Side-chain swaps in a nanobody directed at an ABM domain-containing protein

The target, an ABM domain-containing protein from Ligilactobacillus agilis, has the sequence: MILQIVTNKVKAGKVAAYLEAAKLFIADQKQVPGCTAARIYGNSKQDEVVIVSSWESEAAMTSQYANEAFLKHKDFMKPYFIGNETLILREIN

The binder, a nanobody numbered sequentially like the target, starts as: QVQLQESGGGLVQAGGSLRLSCAASGSISSIKLLTWYRQAPGKQREWVATMNSKGIKNYASSVEGRFTLSRDNAKNTVYLQMNSLKPEDTAVYYCNLLTPRGRYWGQGTQVTVSS

The predicted pose of the binder on its target:
């Protein structure tokens, strides 16, 4: 099990518009083979939106279907987007 | 409940044009995403084009500049105009709607492009 944590920095005053587009991205990401969960979080920093996805494997996370879901949605989020940081965690049993 | 039916497929020579239609049984004014996919025999289904509720359109790089999405809310119909067709465009084309109530798929329409 892999946990993908993407912290997105969003333009001031654009968080609501960003969230509208990001929720449609998450609706498609949940359908990607090997995606076990995808959720959107806010934090106390006003202009950050965190997308947390879990995957069965690294192969699923880097698959053609995962890439297509991102490419399909990226231009809808891009107008509100500044940049992000990604953290990849692997479950330890 | 929304039912979708694709039409407008057929056989066409390379360089030709087709317009695919996706007719919905209910109003499409509330849709969140409107997407075309295609699948060639023995290959994975691939994303072709999508339009959001604001009418912003996005295309796969393989079709950009040749294919154009549109819709007619009065007819509850989505269109894919396909120009400059190539043999590589040969596939079954599927429409998909994402609505607040869920996802709906059409049955597909065959497009065959001869060289």
């Amino acid at each position: 099990m892999i946990l993908q944590i993407v912290t997105n920095k969003v333009k001031a005053g654009k968080v609501a518009a960003y969230l509208e587009a990001a929720k449609l991205f998450i609706a498609d990401q949940k359908q990607v083979p090997g995606c076990t969960a995808a959720r959107i979080y806010g934090n106390s920093k006003q202009d950050e939106v965190v997308i947390v996805s879990s995957w069965e494997s690294e192969a699923a996370m880097t698959s053609q279907y995962a890439n297509e879901a991102f490419l399909k949605h990226k231009d809808f989020m891009k107008p509100y987007f500044i940049g992000n940081e990604t953290l990849i965690l692997r479950e330890i049993n | 409940q929304v039912q979708l039916q694709e039409s407008g497929g057929g056989l066409v020579q390379a360089g030709g044009s087709l317009r695919l239609s996706c007719a919905a049984s209910g109003s499409i004014s509330s849709i969140k995403l409107l997407t075309w996919y295609r699948q060639a025999p023995g290959k994975q289904r691939e994303w072709v084009a999508t339009m959001n509720s604001k009418g912003i359109k996005n295309y796969a790089s393989s079709v950009e500049g040749r294919f154009t999405l549109s819709r007619d809310n009065a007819k509850n119909t989505v269109y894919l105009q396909m120009n400059s067709l190539k043999p590589e465009d040969t596939a079954v084309y599927y429409c998909n709607l994402l609505t607040p109530r869920g996802r709906y798929w059409g049955q597909g329409t065959q497009v065959t492009v001869s060289s």

The site is helical. In the starting model, the target's Lys72 hydrogen-bonds to binder Thr35 and Tyr37, while its Phe76 lies against Thr50, Asn52, Ile56 and Asn58 of the binder's CDR2 loop. CDR1 covers the target's Leu24, and binder Lys54 and Arg103 form salt bridges with target Glu20 and Asp28, respectively.

All structures and outcomes are computed rather than measured, with the effect of each change inferred from a predicted interface. Each candidate is built on, and compared with, the best design so far, called the template.

Should the binder carry T50I/R103H, its predicted affinity falls sharply. In the template, Thr50 rests against target Lys72 and Phe76, and Arg103 engages target Asp28 and the Ala27 backbone. Isoleucine removes a hydroxyl and histidine is shorter and mostly uncharged, but the candidate cannot be placed reliably, so the cause remains open.

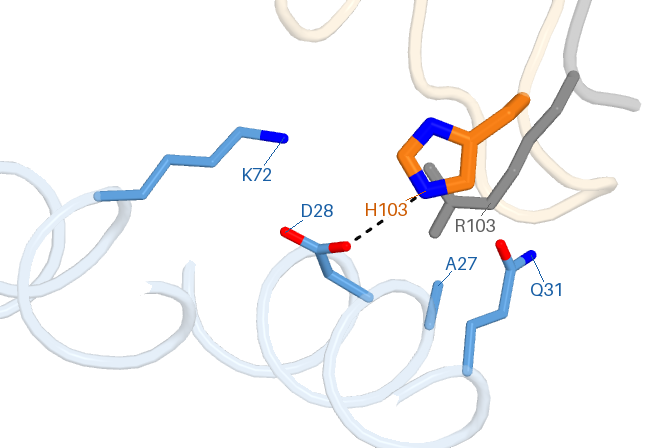
R103H beside target Ala27, Asp28, Gln31 and Lys72, with the old side chain gray, the new one orange and target residues blue. Only one of the repeated predictions is pictured each time, with dashes for its possible hydrogen bonds; the text counts only contacts that most of the models share.

Given I31V/P100E, the candidate is expected to roughly equal the template in binding. Neither binder position touches the target consistently before or after, which may explain the indifference. Binder Lys54 gains a hydrogen bond to target Tyr80 without evident benefit, and the template stays.

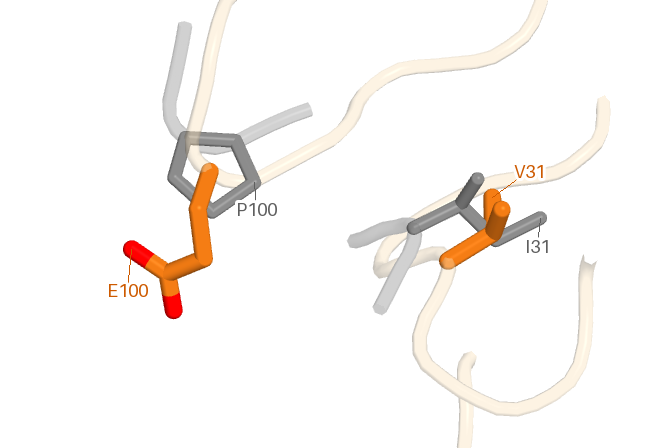
I31V/P100E, with no target residue near enough to be drawn.

Relative to the template, N52F/I56Y makes the modelled interaction much weaker. Binder Asn52 and Ile56 both lean on target Phe76, and their replacement leaves no dependable arrangement of the complex. Although aromatic rings can stack with phenylalanine, these may be too bulky for the space around it.

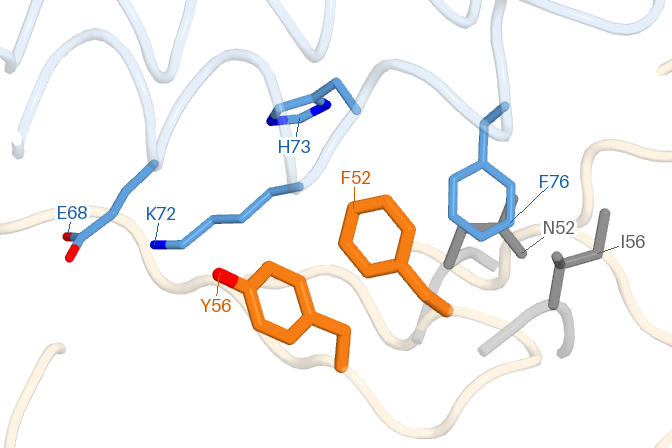
N52F/I56Y with target Glu68, Lys72, His73 and Phe76.

Upon I31V/K54Y, the complex is predicted to form more readily, and this candidate becomes the template. Binder Tyr54 hydrogen-bonds to target Glu20 in place of the lysine's salt bridge, while position 31 still makes no lasting contact. Since I31V also appeared in the neutral pair, tyrosine is the likelier contributor, perhaps because it presents a donor to the carboxylate from a stiffer side chain.

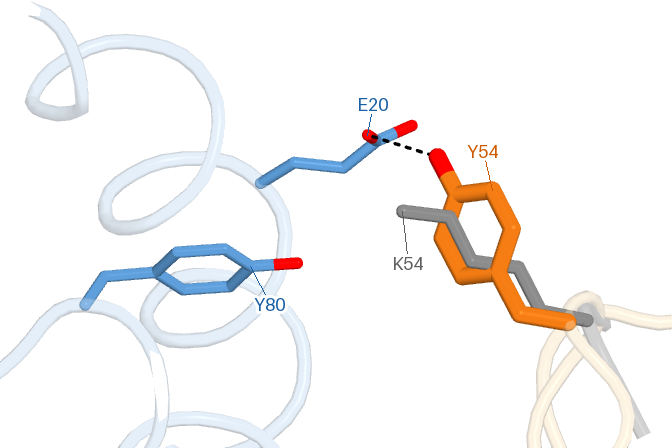
K54Y with target Glu20 and Tyr80.

Of the template and the T35S/N52T candidate, the better predicted binder is the template, by far. Its Thr35 both hydrogen-bonds to and presses against target Lys72, and its Asn52 meets target Phe76. Serine keeps the hydroxyl and threonine remains polar, yet no trustworthy placement emerges, suggesting that exact shape matters at one or both positions.

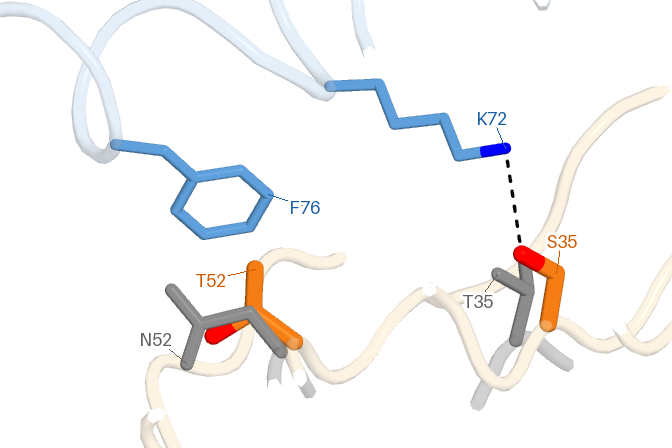
T35S/N52T near target Lys72 and Phe76.

Should the binder carry N52K/I56G, its computed affinity drops steeply, and its position on the target becomes uncertain. Lysine brings a charge to where binder Asn52 touched target Phe76, and glycine removes the nonpolar surface that Ile56 offered the same ring. Either could plausibly spoil that patch.

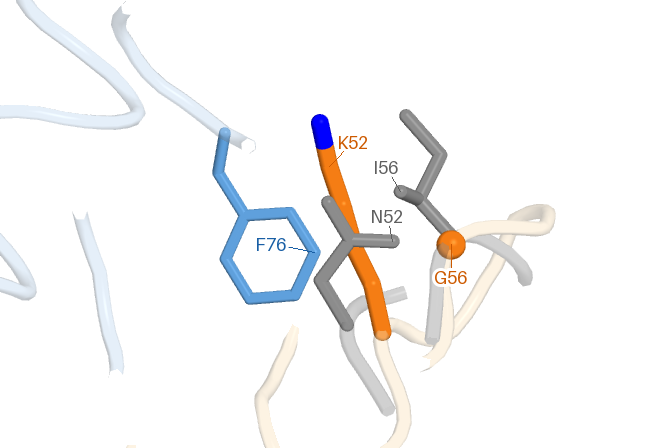
N52K/I56G next to target Phe76.

Given Y54I/N58V, the candidate is expected to fall short of the template. Binder Ile54 has no side-chain donor and loses contact with target Glu20. Binder Val58 sits against target Lys72, Asp75 and Phe76, but cannot reproduce the asparagine's hydrogen bonds to the backbone of Leu71 and Lys72. Both polar losses may contribute.

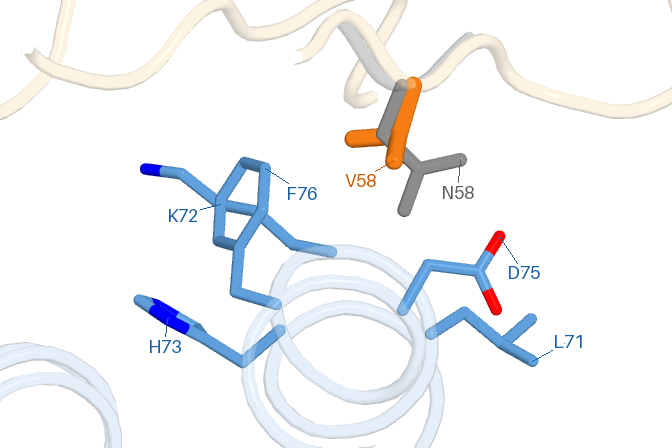
N58V among target Leu71, Lys72, His73, Asp75 and Phe76.

Relative to the template, N52I/R103L makes the predicted interaction far weaker. Isoleucine replaces the binder's amide beside target Phe76, and leucine cannot supply the arginine's bonds to target Asp28 and Ala27. With no credible structure for the candidate, these effects cannot be separated.

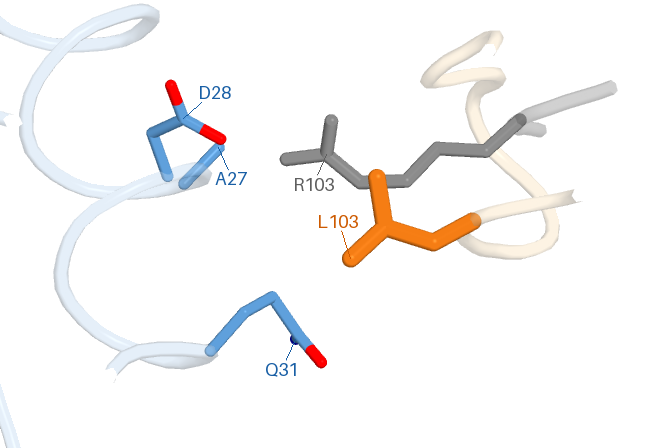
R103L with target Ala27, Asp28 and Gln31.

Upon K32R/L33F, the complex is expected to form much less readily. Binder Lys32 and Leu33 lie against target Leu24 in the template, with Leu33 also reaching target His73. The swaps preserve charge and hydrophobicity, so added bulk is a possible cause, although the new contacts are too uncertain to confirm it.

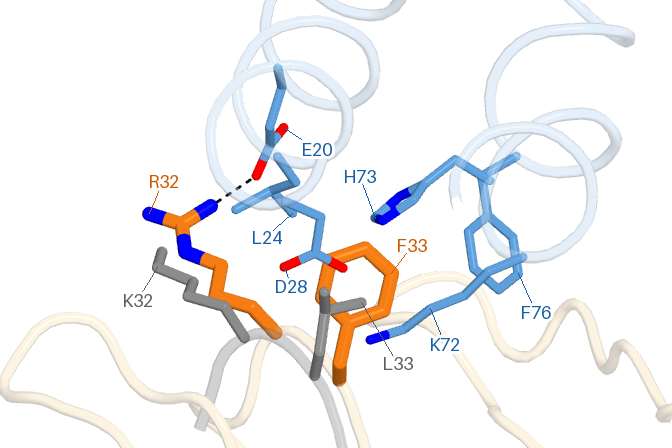
K32R/L33F with target residues including Leu24, His73 and Phe76.

Between the template and the L33Y/N58M candidate, the prediction strongly favors the template. Tyrosine again puts a ring where binder Leu33 fitted against target Leu24 and His73, and methionine lacks the amide with which binder Asn58 holds the target backbone. The candidate finds no well-defined orientation, and either swap could be responsible.

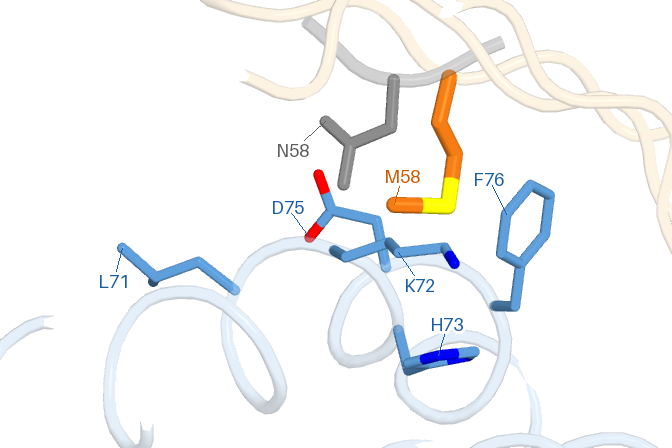
N58M beside target Leu71, Lys72, His73, Asp75 and Phe76.

Should the binder carry K32L/T50D, its predicted affinity falls a long way. Leucine might seem suited to target Leu24, which binder Lys32 touches, and aspartate to target Lys72, but no reliable complex results. Binder Thr50 also adjoins target Phe76, so one possibility is that burying a carboxylate there costs more than a charge pair would return.

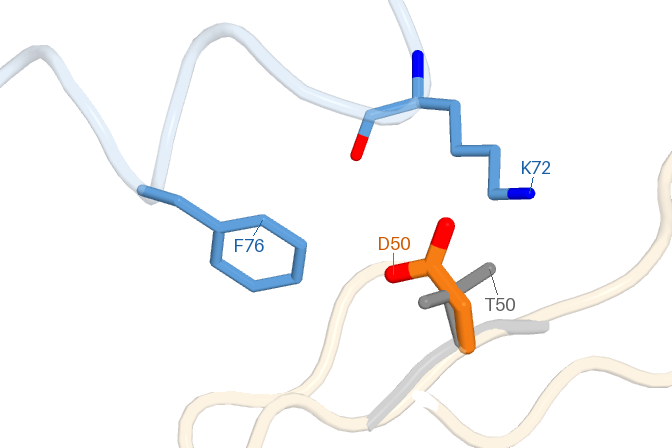
T50D laid onto the template's pose, with target Lys72 and Phe76.

Given Y54T/N58V, the candidate is expected to bind less well than the template. Binder Thr54 has a hydroxyl but appears too short to reach target Glu20. Binder Val58 again keeps surface contact while forfeiting the bonds to the target backbone, and a backbone hydrogen bond from binder Trp47 to target Glu68 also disappears.

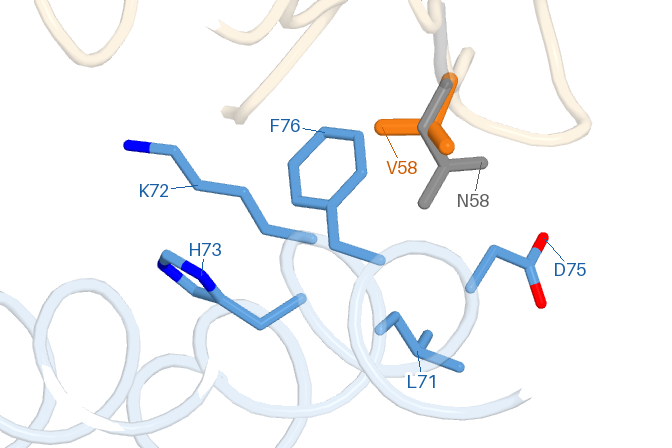
N58V with target Leu71, Lys72, His73, Asp75 and Phe76.

Relative to the template, I56R/T99E makes the modelled interaction stronger, and both swaps are carried forward. Binder Arg56 preserves the contact with target Phe76 and adds a hydrogen bond to the Asp75 backbone, as befits a long aliphatic stem with a polar tip. Binder Glu99 only grazes target Leu24, where threonine made no stable contact. Elsewhere, binder Val31 settles against target Glu20 and binder Leu98 against target Leu24 and Ala27, while binder Lys32 leaves Leu24. The gain may therefore come from either swap.

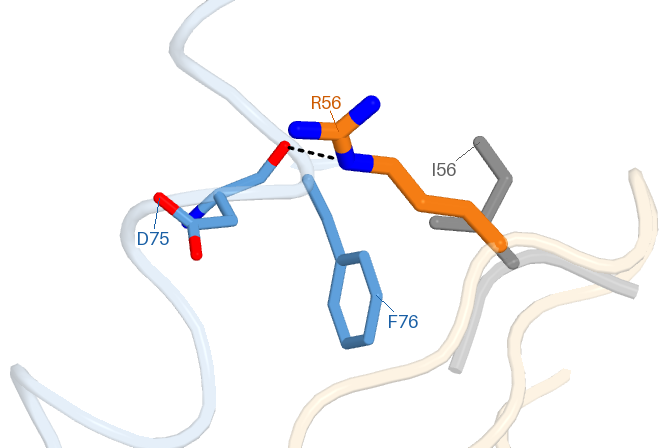
I56R with target Asp75 and Phe76.

Upon K57V/N58M, the complex is predicted to form far less readily, with no settled geometry. Binder Lys57 merely brushes target Phe76 in the template, whereas Asn58 bonds to the backbone of target Leu71 and Lys72. Loss of that amide fits the earlier results, though an effect of the valine cannot be excluded.

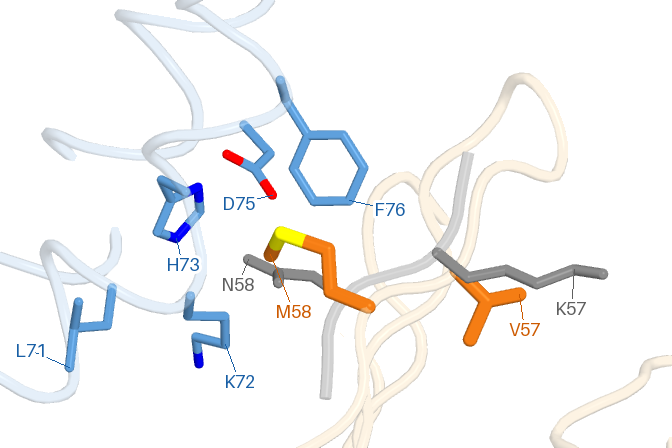
K57V/N58M near target Leu71, Lys72, His73, Asp75 and Phe76.

Of the template and the V31R/R103Y candidate, the template is predicted to bind much better. Binder Arg31 touches target Glu20 as valine did, without forming a salt bridge. Binder Tyr103 stays against target Gln31, but exchanges the salt bridge to Asp28 for a hydrogen bond and loses the bond to the Ala27 backbone. These changes do not clearly explain so large a decline.

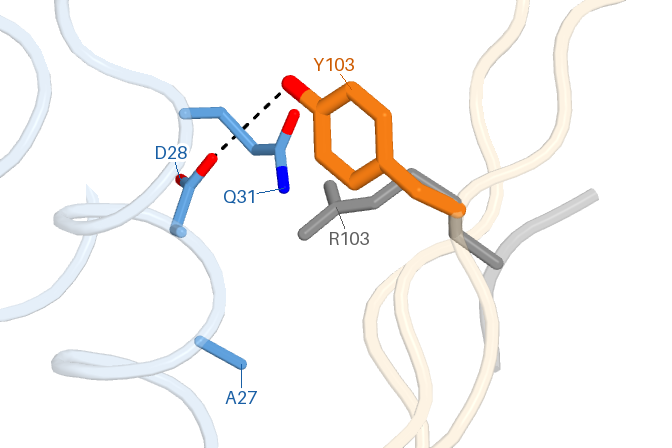
R103Y beside target Ala27, Asp28 and Gln31.

Should the binder carry N52L/N58Y, its computed affinity falls greatly, and it sits differently on the target. Binder Leu52 touches target Leu24 as well as Phe76. Binder Tyr58 abandons target Leu71 and Lys72 for the region of Leu24 and Ala27, hydrogen-bonding to Asp28 and His73. These new contacts belong to a displaced binder and apparently do not make up for the original fit.

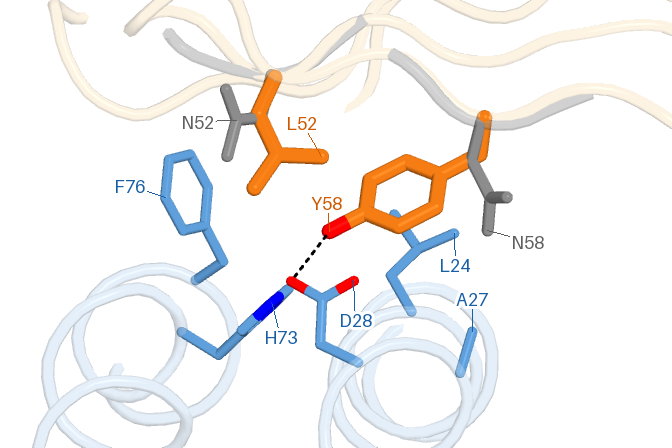
N52L/N58Y with target Leu24, Ala27, Asp28, His73 and Phe76, the old binder laid onto the new pose.

Given R56K/E99L, the candidate is expected to trail the template in binding. Binder Lys56 retains the arginine's contacts with target Asp75 and Phe76, while Leu99 loses the glancing touch on target Leu24. Among several shifts elsewhere, binder Val31 leaves target Glu20, binder Gln44 loses a hydrogen bond to target Tyr65, and binder Arg103 approaches the like-charged target Lys72. The penalty may thus be indirect.

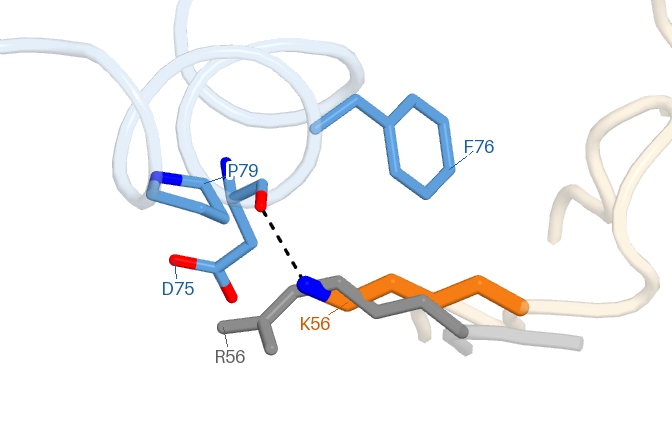
R56K with target Asp75, Phe76 and Pro79.

Relative to the template, P100E/R103N makes the predicted interaction stronger, and both swaps are kept. Where proline skimmed target Leu24, binder Glu100 lies against the oppositely charged target Lys23. Binder Asn103 gives up the bonds to target Ala27 and Asp28 and scarcely reaches Gln31, but binder Leu98 now meets Asp28, and binder Tyr54 nestles against target Glu20. Closer packing may outweigh the lost salt bridge, although neither swap can be credited alone.

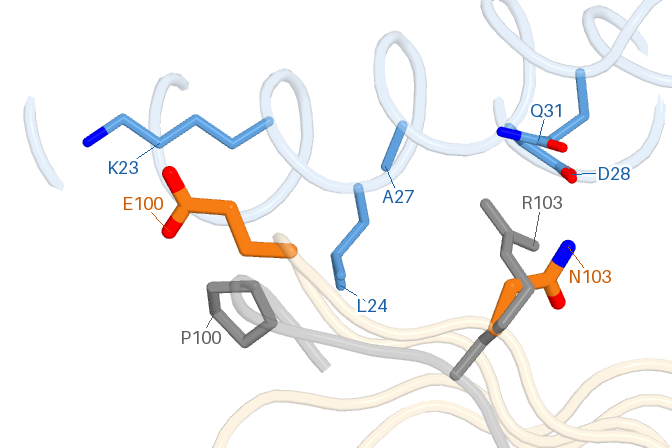
P100E/R103N with target Lys23, Leu24, Ala27, Asp28 and Gln31.

The best design overall carries I31V/K54Y/I56R/T99E/P100E/R103N. Its interface is modelled with confidence, and it is predicted to bind far better than the starting nanobody.

Its sequence is: QVQLQESGGGLVQAGGSLRLSCAASGSISSVKLLTWYRQAPGKQREWVATMNSYGRKNYASSVEGRFTLSRDNAKNTVYLQMNSLKPEDTAVYYCNLLEERGNYWGQGTQVTVSS

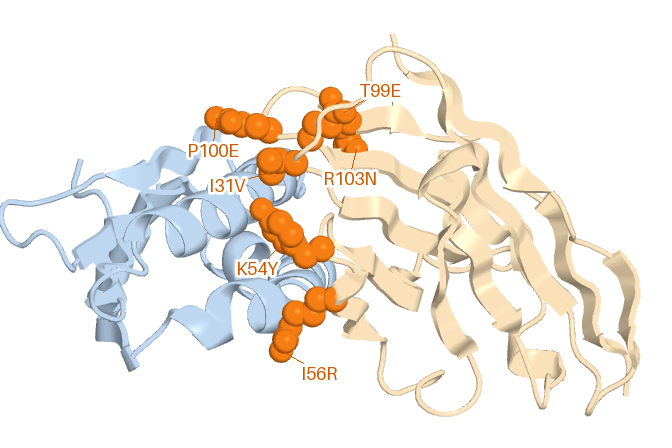
The whole final complex, with the target pale blue, the binder pale orange and the side chains that differ from the start as orange spheres.

Against this target, the predictions favor a binder that closely surrounds the target's Lys72 and Phe76. Binder Thr35 and Tyr37 supply hydroxyls to the lysine, compact Thr50 and Asn52 border the ring, and the amide of Asn58 holds the neighboring backbone. Binder Leu33 gives aliphatic cover to target Leu24 and Phe76, while framework Trp47, never varied, lies across target Glu68, Leu71 and Lys72.

Around this core, the favored binder has a tyrosine at 54, long enough to donate a hydrogen bond to target Glu20, and an arginine at 56 that reaches past target Phe76 to the Asp75 backbone. Its Val31 and Leu98 rest on the target helix running from Glu20 to Asp28, and its CDR3 combines Glu99 with Glu100, next to target Lys23, and a small polar Asn103. In that setting, a salt bridge to target Asp28 is dispensable.

The predictions disfavor candidates with aromatic residues at binder position 33, short side chains at 54, or any of the tested replacements for Thr35, Thr50, Asn52 and Asn58. Because the swaps come in pairs, these preferences remain inferences, best supported at positions 52 and 58, where every candidate that gives up the asparagine is predicted to bind worse.